The target is 5-carboxymethyl-2-hydroxymuconate isomerase from Nitrospirota.

Target sequence: MPHVVIESTGELQAVYQAFAPMLQRTEGEIVKVQECYLAKSGREALLDAVVIEQGTARSFFIQLKRHETTITVRLLPATDPEKTPAVKKAMALVAGLIRKVYPASRYGKTNLQEYLESPVSM

Starting nanobody (numbered sequentially; residues below belong to it unless marked as target): QVQLVESGGGLVQAGDSLRLSCAASGRTFSILLMAWFRQAPGKEREFVAAIGWLGDITYYADSVRGRFTISKDNAKNTVNLRMNSLKSEDTAIYYCAALGFRSSGPVTNPGIYSYWGQGTQVTVSS

A model of the two together, with the target as the first chain:
Amino acid sequence: MPHVVIESTGELQAVYQAFAPMLQRTEGEIVKVQECYLAKSGREALLDAVVIEQGTARSFFIQLKRHETTITVRLLPATDPEKTPAVKKAMALVAGLIRKVYPASRYGKTNLQEYLESPVSM
Amino acid sequence: QVQLVESGGGLVQAGDSLRLSCAASGRTFSILLMAWFRQAPGKEREFVAAIGWLGDITYYADSVRGRFTISKDNAKNTVNLRMNSLKSEDTAIYYCAALGFRSSGPVTNPGIYSYWGQGTQVTVSS
């Protein structure tokens, strides 16, 4: 299962407030994250993502959960997309947003290392 | 809400060319891809062509490849379909459609498109 752990004590409210639609395109591929939904508890958020690759559109949610010292980025199981490079790129965009909001944060455990931007931008 | 308005349909002779336009308005930031479909009497809607919102990725049905060209004018939020070497079997109502979010499936499937225009008639006399 694709995932990114981000070491941060930051709240998801700031990520929600900073969110604007994100678009990444490369040859033959479209990746967009168009909306962020924050749970009333503030400890979970969903990001509405869609990718188009090789003539197929995939719509899914990326799930953020806040724990005591981490924020986790995962695919929401209920939408369960095929785990393609484009889907992984969408997750990397969301991880990058969190790092932009919390530049002192660091990537922890992940299997998406090749999709992530450098953490030294703090 | 997105509104789509087609224009450019008409009656032409076989071998002629025709240019269709689709103007998008409203909350267009939600659009990922624009497409043309067509429907002849007694048939299901069939995919014609699609273009990404930024204009840099295109898809064509085999029946129109090499004859039709889809393009996008980003400044005007307008998608155009240039139809060359028209044949009588191209006679149909041509519909503009837009793919938003929360849909999955092949871009050729009309069921994934969230927004539709009213259609414009193209008639090719033999």

All structures and binding effects here are computed predictions, and none are measured.

## Variant 1

Engineered into the starting nanobody, tryptophan in place of Leu54, asparagine in place of Asp56, proline in place of Phe101 and phenylalanine in place of Gly105 are predicted to loosen binding. In CDR2, the parent's Leu54 rests on target Leu23 and Arg25, and Asp56 pairs with that arginine. In CDR3, Phe101 lies against target Gln34 and Val50, and Gly105 makes a backbone hydrogen bond to target Ala57. The variant cannot be placed reliably, so the cause stays open.

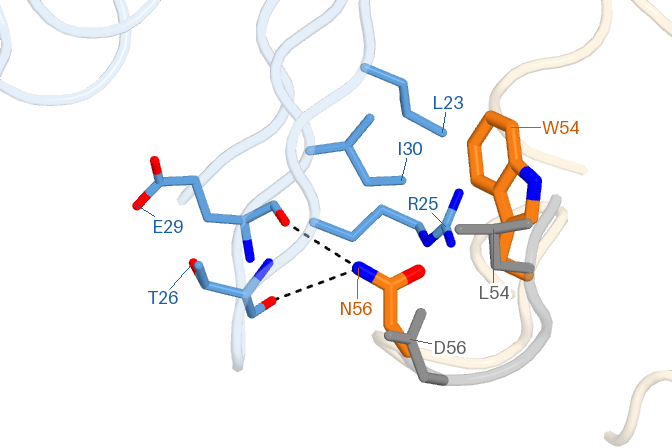
Asn56 and Trp54 near target Leu23 and Arg25, with old side chains gray, new ones orange and target residues blue. In every panel, a dashed line is a polar contact in that particular model; a bond that most other predictions lack is treated as absent in the text.

## Variant 2

If the binder takes on serine in place of Phe29 and alanine in place of Ser103, its engagement will likely be enhanced. Position 29, in CDR1, bonds to target Lys32 through its backbone with either side chain, so the ring seems dispensable. Ser103 only grazes the target, whereas Ala103 forms a backbone hydrogen bond to target Ser59. Both changes enter the parent sequence.

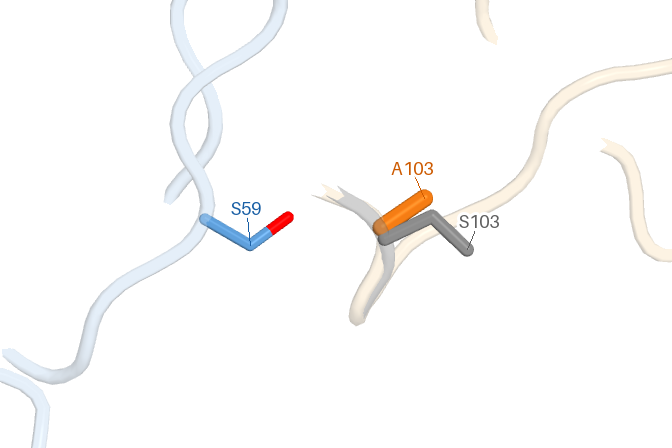
Alanine in place of Ser103, beside target Ser59.

## Variant 3

According to the structural model, proline in place of Leu32 and isoleucine in place of both Gly55 and Tyr59 decrease binding sharply. The parent's Leu32 covers target Lys32, Val50 and Ile52, Tyr59 rests on target Gly55, and the binder's own Gly55 has no lasting contact. No dependable pose emerges, perhaps because two packing side chains are lost together.

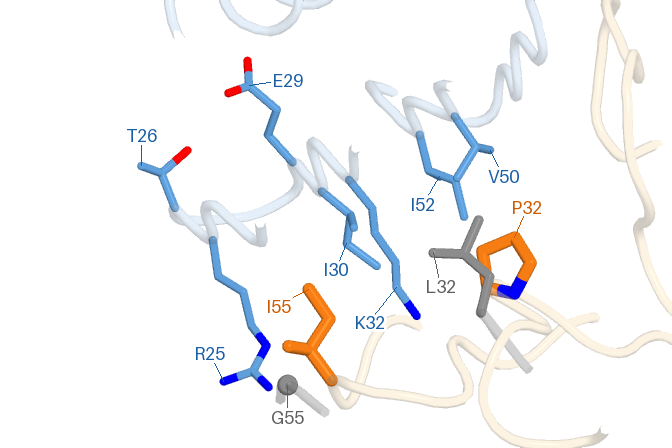
Pro32 and Ile55, with target Arg25, Lys32, Val50 and Ile52.

## Variant 4

Introduced together, aspartate in place of Leu54, asparagine in place of Phe101, glutamate in place of Ala103 and tyrosine in place of Ser104 are predicted to loosen binding greatly. Packing residues at 54 and 101 become polar, while the two small residues bonding to target Ser59 grow. Crowding there is possible, but the pose is too uncertain to tell.

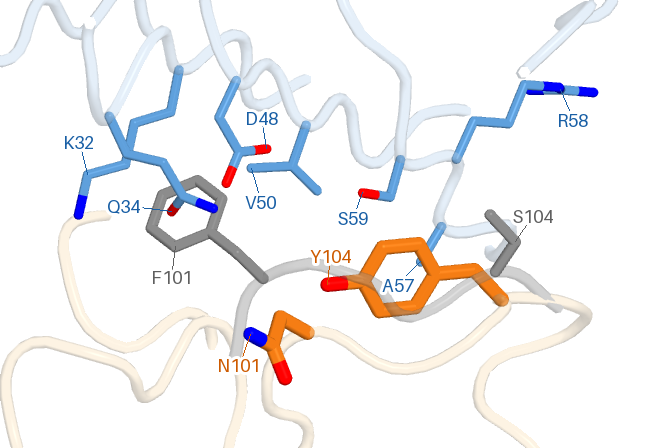
Asn101 and Tyr104, with target Gln34, Val50 and Ser59.

## Variant 5

With asparagine in place of Asp56, tyrosine in place of Phe101, leucine in place of Arg102 and leucine in place of Ile112, engagement will likely be preserved. Position 56 stays marginal and Tyr101 loses the phenylalanine's packing. Leu102 keeps contact with target Phe61 but gives up the salt bridge to target Asp48 and a bond to target Ser59. New packing, Leu112 on target Ala57 and Val107 on target Thr56, may compensate. The parent sequence stays.

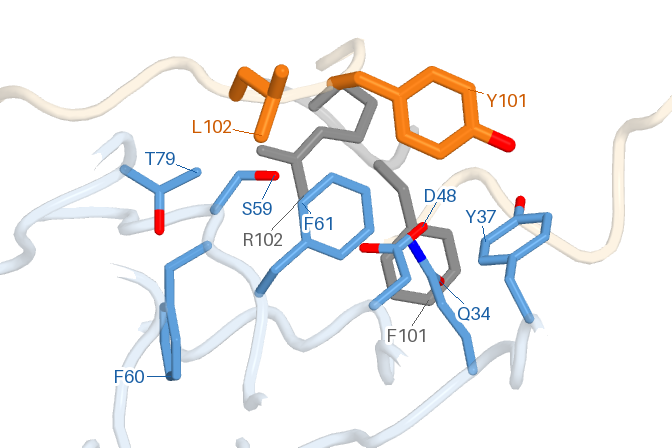
Leu102 and Tyr101 near target Tyr37, Asp48 and Phe61.

## Variant 6

In the model, methionine in place of Leu54, glutamine in place of Asp56, leucine in place of Gly105 and arginine in place of Val107 decrease binding markedly. The parent's Gly105 and Val107 pair backbone to backbone with target Ala57 and Gly55. Larger side chains may disrupt that close approach, though no trustworthy pose confirms it.

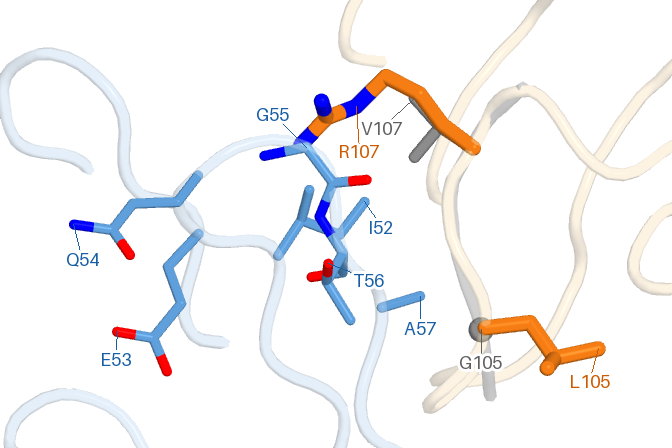
Arg107 and Leu105 laid onto the parent's pose, near target Gly55 and Ala57.

## Variant 7

Built into the parent sequence, glutamate in place of Asp56, glutamine in place of Arg102, glycine in place of Ser104 and alanine in place of Gly105 are predicted to weaken binding severely. The changes remove the charge facing target Asp48 and the hydroxyl bonding to target Ser59, and add a methyl at 105. The model cannot settle on a placement, and these effects remain inseparable.

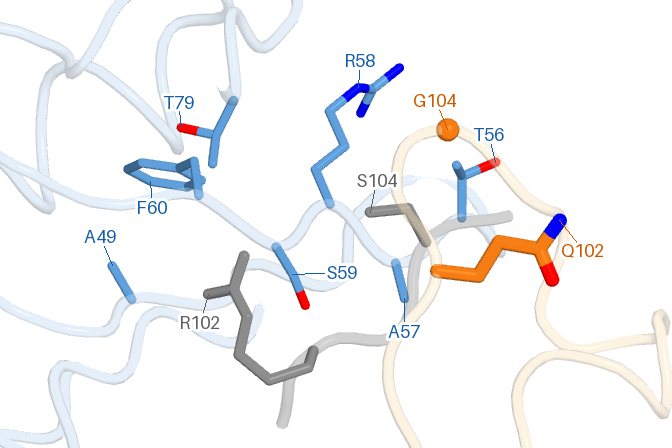
Gln102 and Gly104 laid onto the parent's pose, near target Arg58 and Ser59.

## Variant 8

If the binder takes on leucine in place of Gly52, lysine in place of Ile57, proline in place of Phe101 and asparagine in place of Ser104, engagement is expected to improve. Gly52 hardly reaches the target, whereas Leu52 meets target Gly28, Ile30 and Ile52. Asn104 keeps the bond to the target Ser59 backbone and adds packing there and on target Arg58.

These gains apparently outweigh several losses: Lys57 retains only target Gly28, Pro101 makes little contact, and Ser29 and Leu32 let go of target Lys32. All four changes are carried forward.

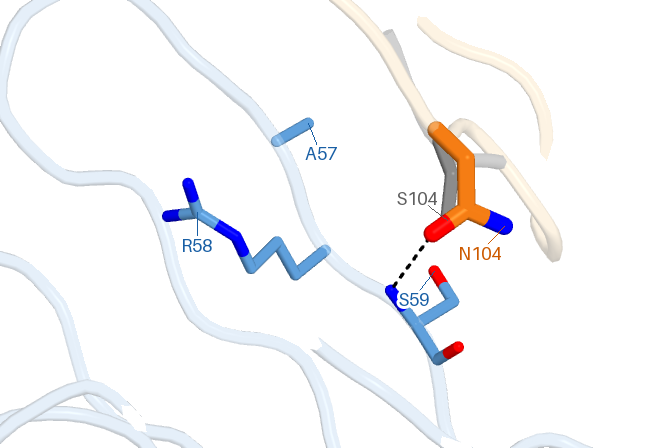
Asparagine in place of Ser104, beside target Arg58 and Ser59.

## Variant 9

According to the model, serine in place of Leu52, threonine in place of Lys57, glycine in place of Ala103 and serine in place of Asn104 decrease binding greatly. Every side chain shrinks. Ser52 and Thr57 only skim the target, Gly103 loses its bond to target Ser59, and Ser104 keeps its bond without the packing. A new backbone bond from Pro101 to target Ser59 seems too little compensation.

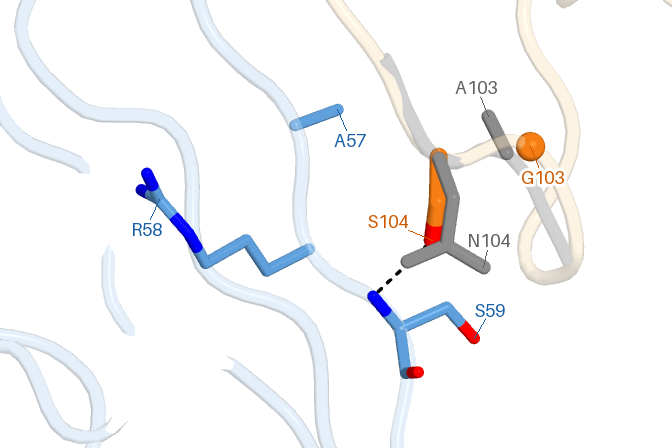
Ser104 and Gly103 along target Ala57, Arg58 and Ser59.

## Variant 10

Engineered into the parent sequence, isoleucine in place of Leu52, arginine in place of Lys57 and glutamine in place of Asn104 are predicted to loosen binding. Arg57 matches the lysine's contact, but the isoleucine keeps only target Ile30, and Gln104 hydrogen-bonds without packing. Shape appears to matter even when the chemistry is similar.

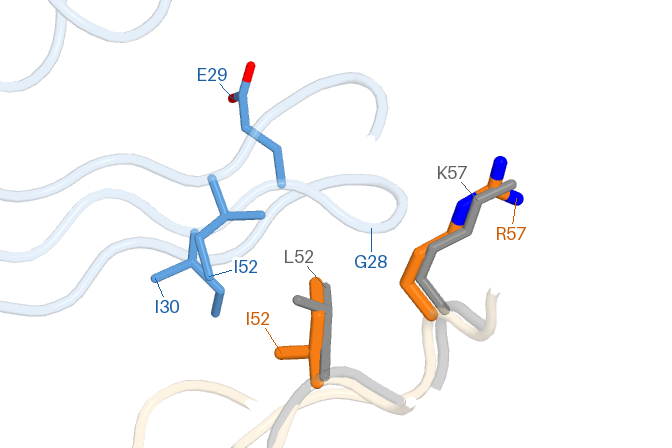
Binder Ile52 and Arg57 near target Gly28, Ile30 and Ile52.

## Variant 11

Given asparagine in place of Lys57, alanine in place of Arg102, serine in place of Asn104 and leucine in place of Gly105, engagement will likely be badly impaired. Ala102 can supply neither the arginine's salt bridge nor its reach, and Gly105 again gains a side chain. With no credible pose, neither can be singled out.

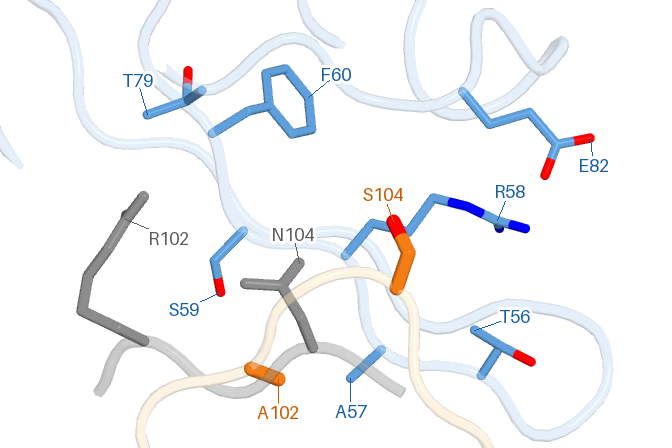
Ala102 and Ser104 laid onto the parent's pose, near target Arg58 and Ser59.

## Variant 12

In the structural model, alanine in place of Leu33, glutamate in place of Leu54 and threonine in place of Gly55 increase binding. Glu54 keeps the leucine's packing on target Leu23 and its backbone bond to target Arg25, and adds a salt bridge to that arginine. Glutamate's methylenes and terminal charge suit this mixed surface. Thr55 also settles against target Arg25, and Arg102 gains a hydrogen bond to target Tyr37.

Ala33 gives up target Ile52, Arg102 leaves target Phe61, and one Ala103 contact with target Ser59 lapses, although their backbones remain paired. The three changes join the parent sequence.

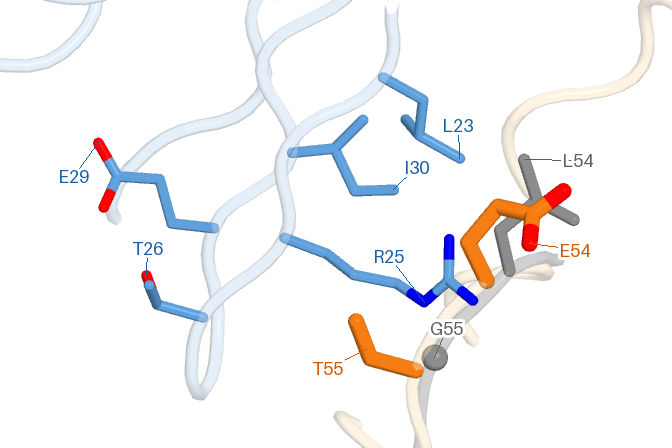
Glu54 and Thr55 beside target Leu23 and Arg25.

## Variant 13

Combined, alanine in place of Leu32, arginine in place of both Lys57 and Tyr59, and phenylalanine in place of Gly105 are predicted to loosen binding drastically. The parent's Leu32 covers target Val50 and Ile52, and Tyr59 both packs on and hydrogen-bonds to target Gly55. Losing these or crowding position 105 could explain why the placement becomes unreliable.

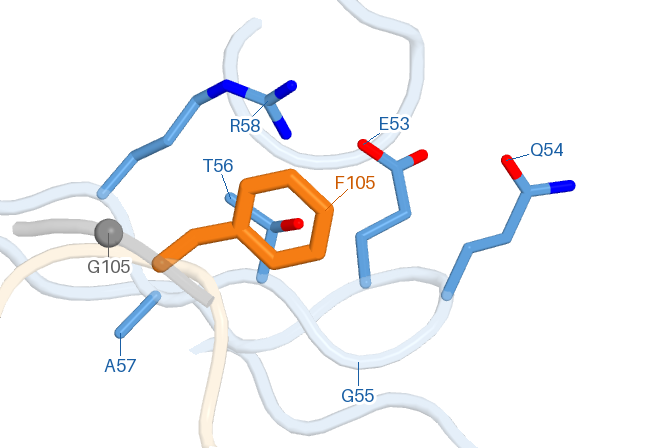
Phe105 laid onto the parent's pose, near target Gly55, Thr56 and Ala57.

## Variant 14

If the binder takes on arginine in place of Ser30 and proline in place of Leu52, engagement will likely be impaired. Arg30 turns a marginal position into a salt bridge with target Asp48, and Thr55 and Pro101 gain contacts. However, Pro52 shifts from target Ile52 to target Ile30, Leu32 also leaves target Ile52, and Arg102 loses target Tyr37. The new charge pair apparently cannot repay those losses.

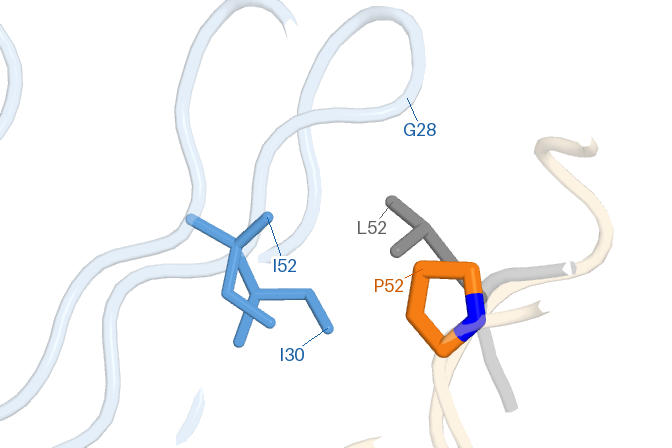
Proline in place of Leu52, near target Ile30 and Ile52.

## Variant 15

According to the model, serine in place of Glu54 and glycine in place of Ala103 decrease binding. Ser54 still bonds to target Arg25 and packs on it, but loses the salt bridge and target Leu23. Gly103 drops its pairing with target Ser59, perhaps through added flexibility, and Arg102 loses target Tyr37. Contacts gained by Pro101 and Asn104 seem insufficient.

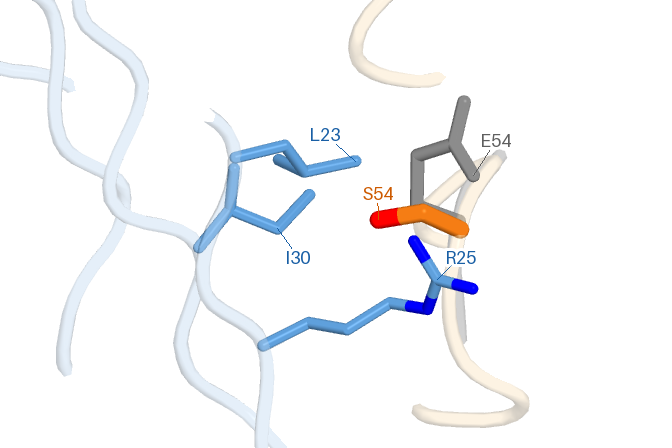
Serine in place of Glu54, near target Leu23 and Arg25.

## Variant 16

Placed in the parent sequence, glycine in place of Ser30, phenylalanine in place of Leu52, proline in place of Glu54 and valine in place of Pro101 are predicted to loosen binding greatly. Proline cannot pair with the charge of target Arg25, and phenylalanine may be too bulky beside target Ile52. Both ideas are tentative, since no reliable complex results.

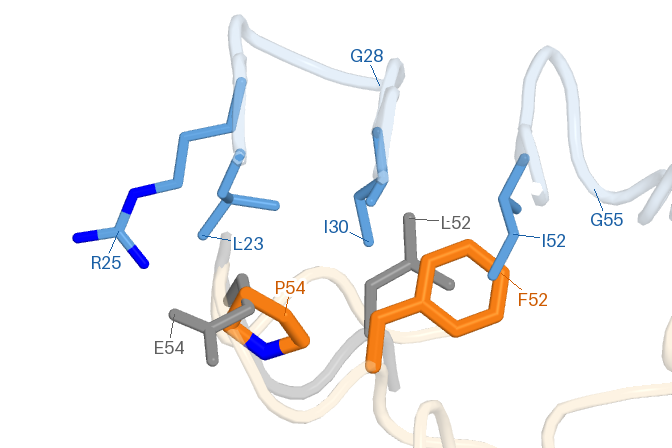
Pro54 and Phe52 near target Leu23, Arg25 and Ile52.

## Variant 17

With glycine in place of Ser30, methionine in place of Leu52, asparagine in place of Thr55 and glutamate in place of Pro101, engagement will likely be impaired. Position 30 had little contact to lose, and Met52 and Glu101 preserve their predecessors' contacts. Asn55 trades target Arg25 for target Thr26 and Ile30. Lys57 loses target Gly28, Arg102 swaps target Tyr37 for target Phe61, and Ala103 gains a bond. These mixed shifts do not clearly explain the decline.

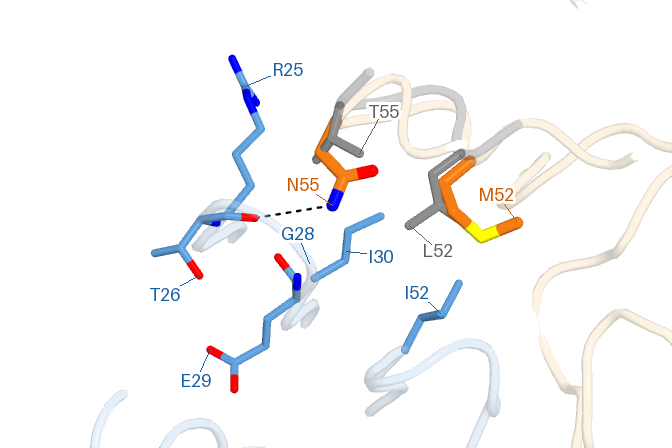
Asn55 and Met52 near target Arg25, Thr26, Ile30 and Ile52.

## What the predictions favor

Variant 12 is the best design overall, with a confidently modelled interface and far better predicted binding than the start. It carries Ser29, Ala33, Leu52, Glu54, Thr55, Lys57, Pro101, Ala103 and Asn104.

Final sequence: QVQLVESGGGLVQAGDSLRLSCAASGRTSSILAMAWFRQAPGKEREFVAAILWETDKTYYADSVRGRFTISKDNAKNTVNLRMNSLKSEDTAIYYCAALGPRANGPVTNPGIYSYWGQGTQVTVSS

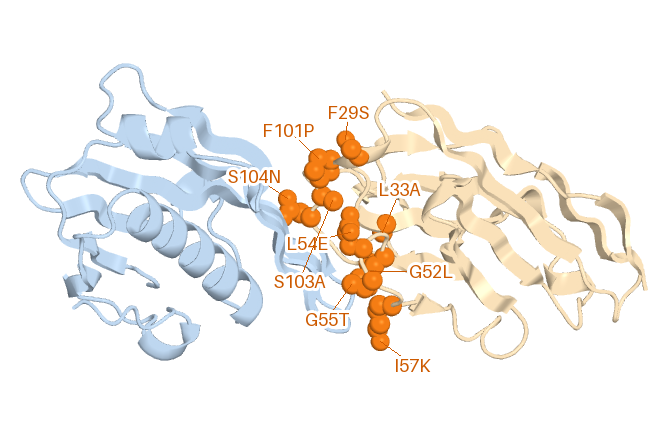
The final complex, with the target pale blue, the binder pale orange and side chains that differ from the start as orange spheres.

Along target residues 55 to 59, the predictions favor close backbone pairing by Ala103, Gly105 and Val107, supported by the side chains of Asn104 and Tyr59. On the hydrophobic patch at target Val50 and Ile52, they favor leucines at 32 and 52. Around target Leu23 and Arg25, they favor a long acidic residue at 54 with threonine beside it, while Lys57 rests on target Gly28. Arg102 suits target Asp48 and Tyr37, though one variant offsets its loss, and Pro101 bonds to target Gln34 through its backbone.

The predictions argue against any side chain at 105, since every variant with one loses a reliable pose. They also disfavor glycine at 103 and replacing Leu32, Leu52 or Tyr59. Because every variant combines changes, these preferences are inferences from groups of changes.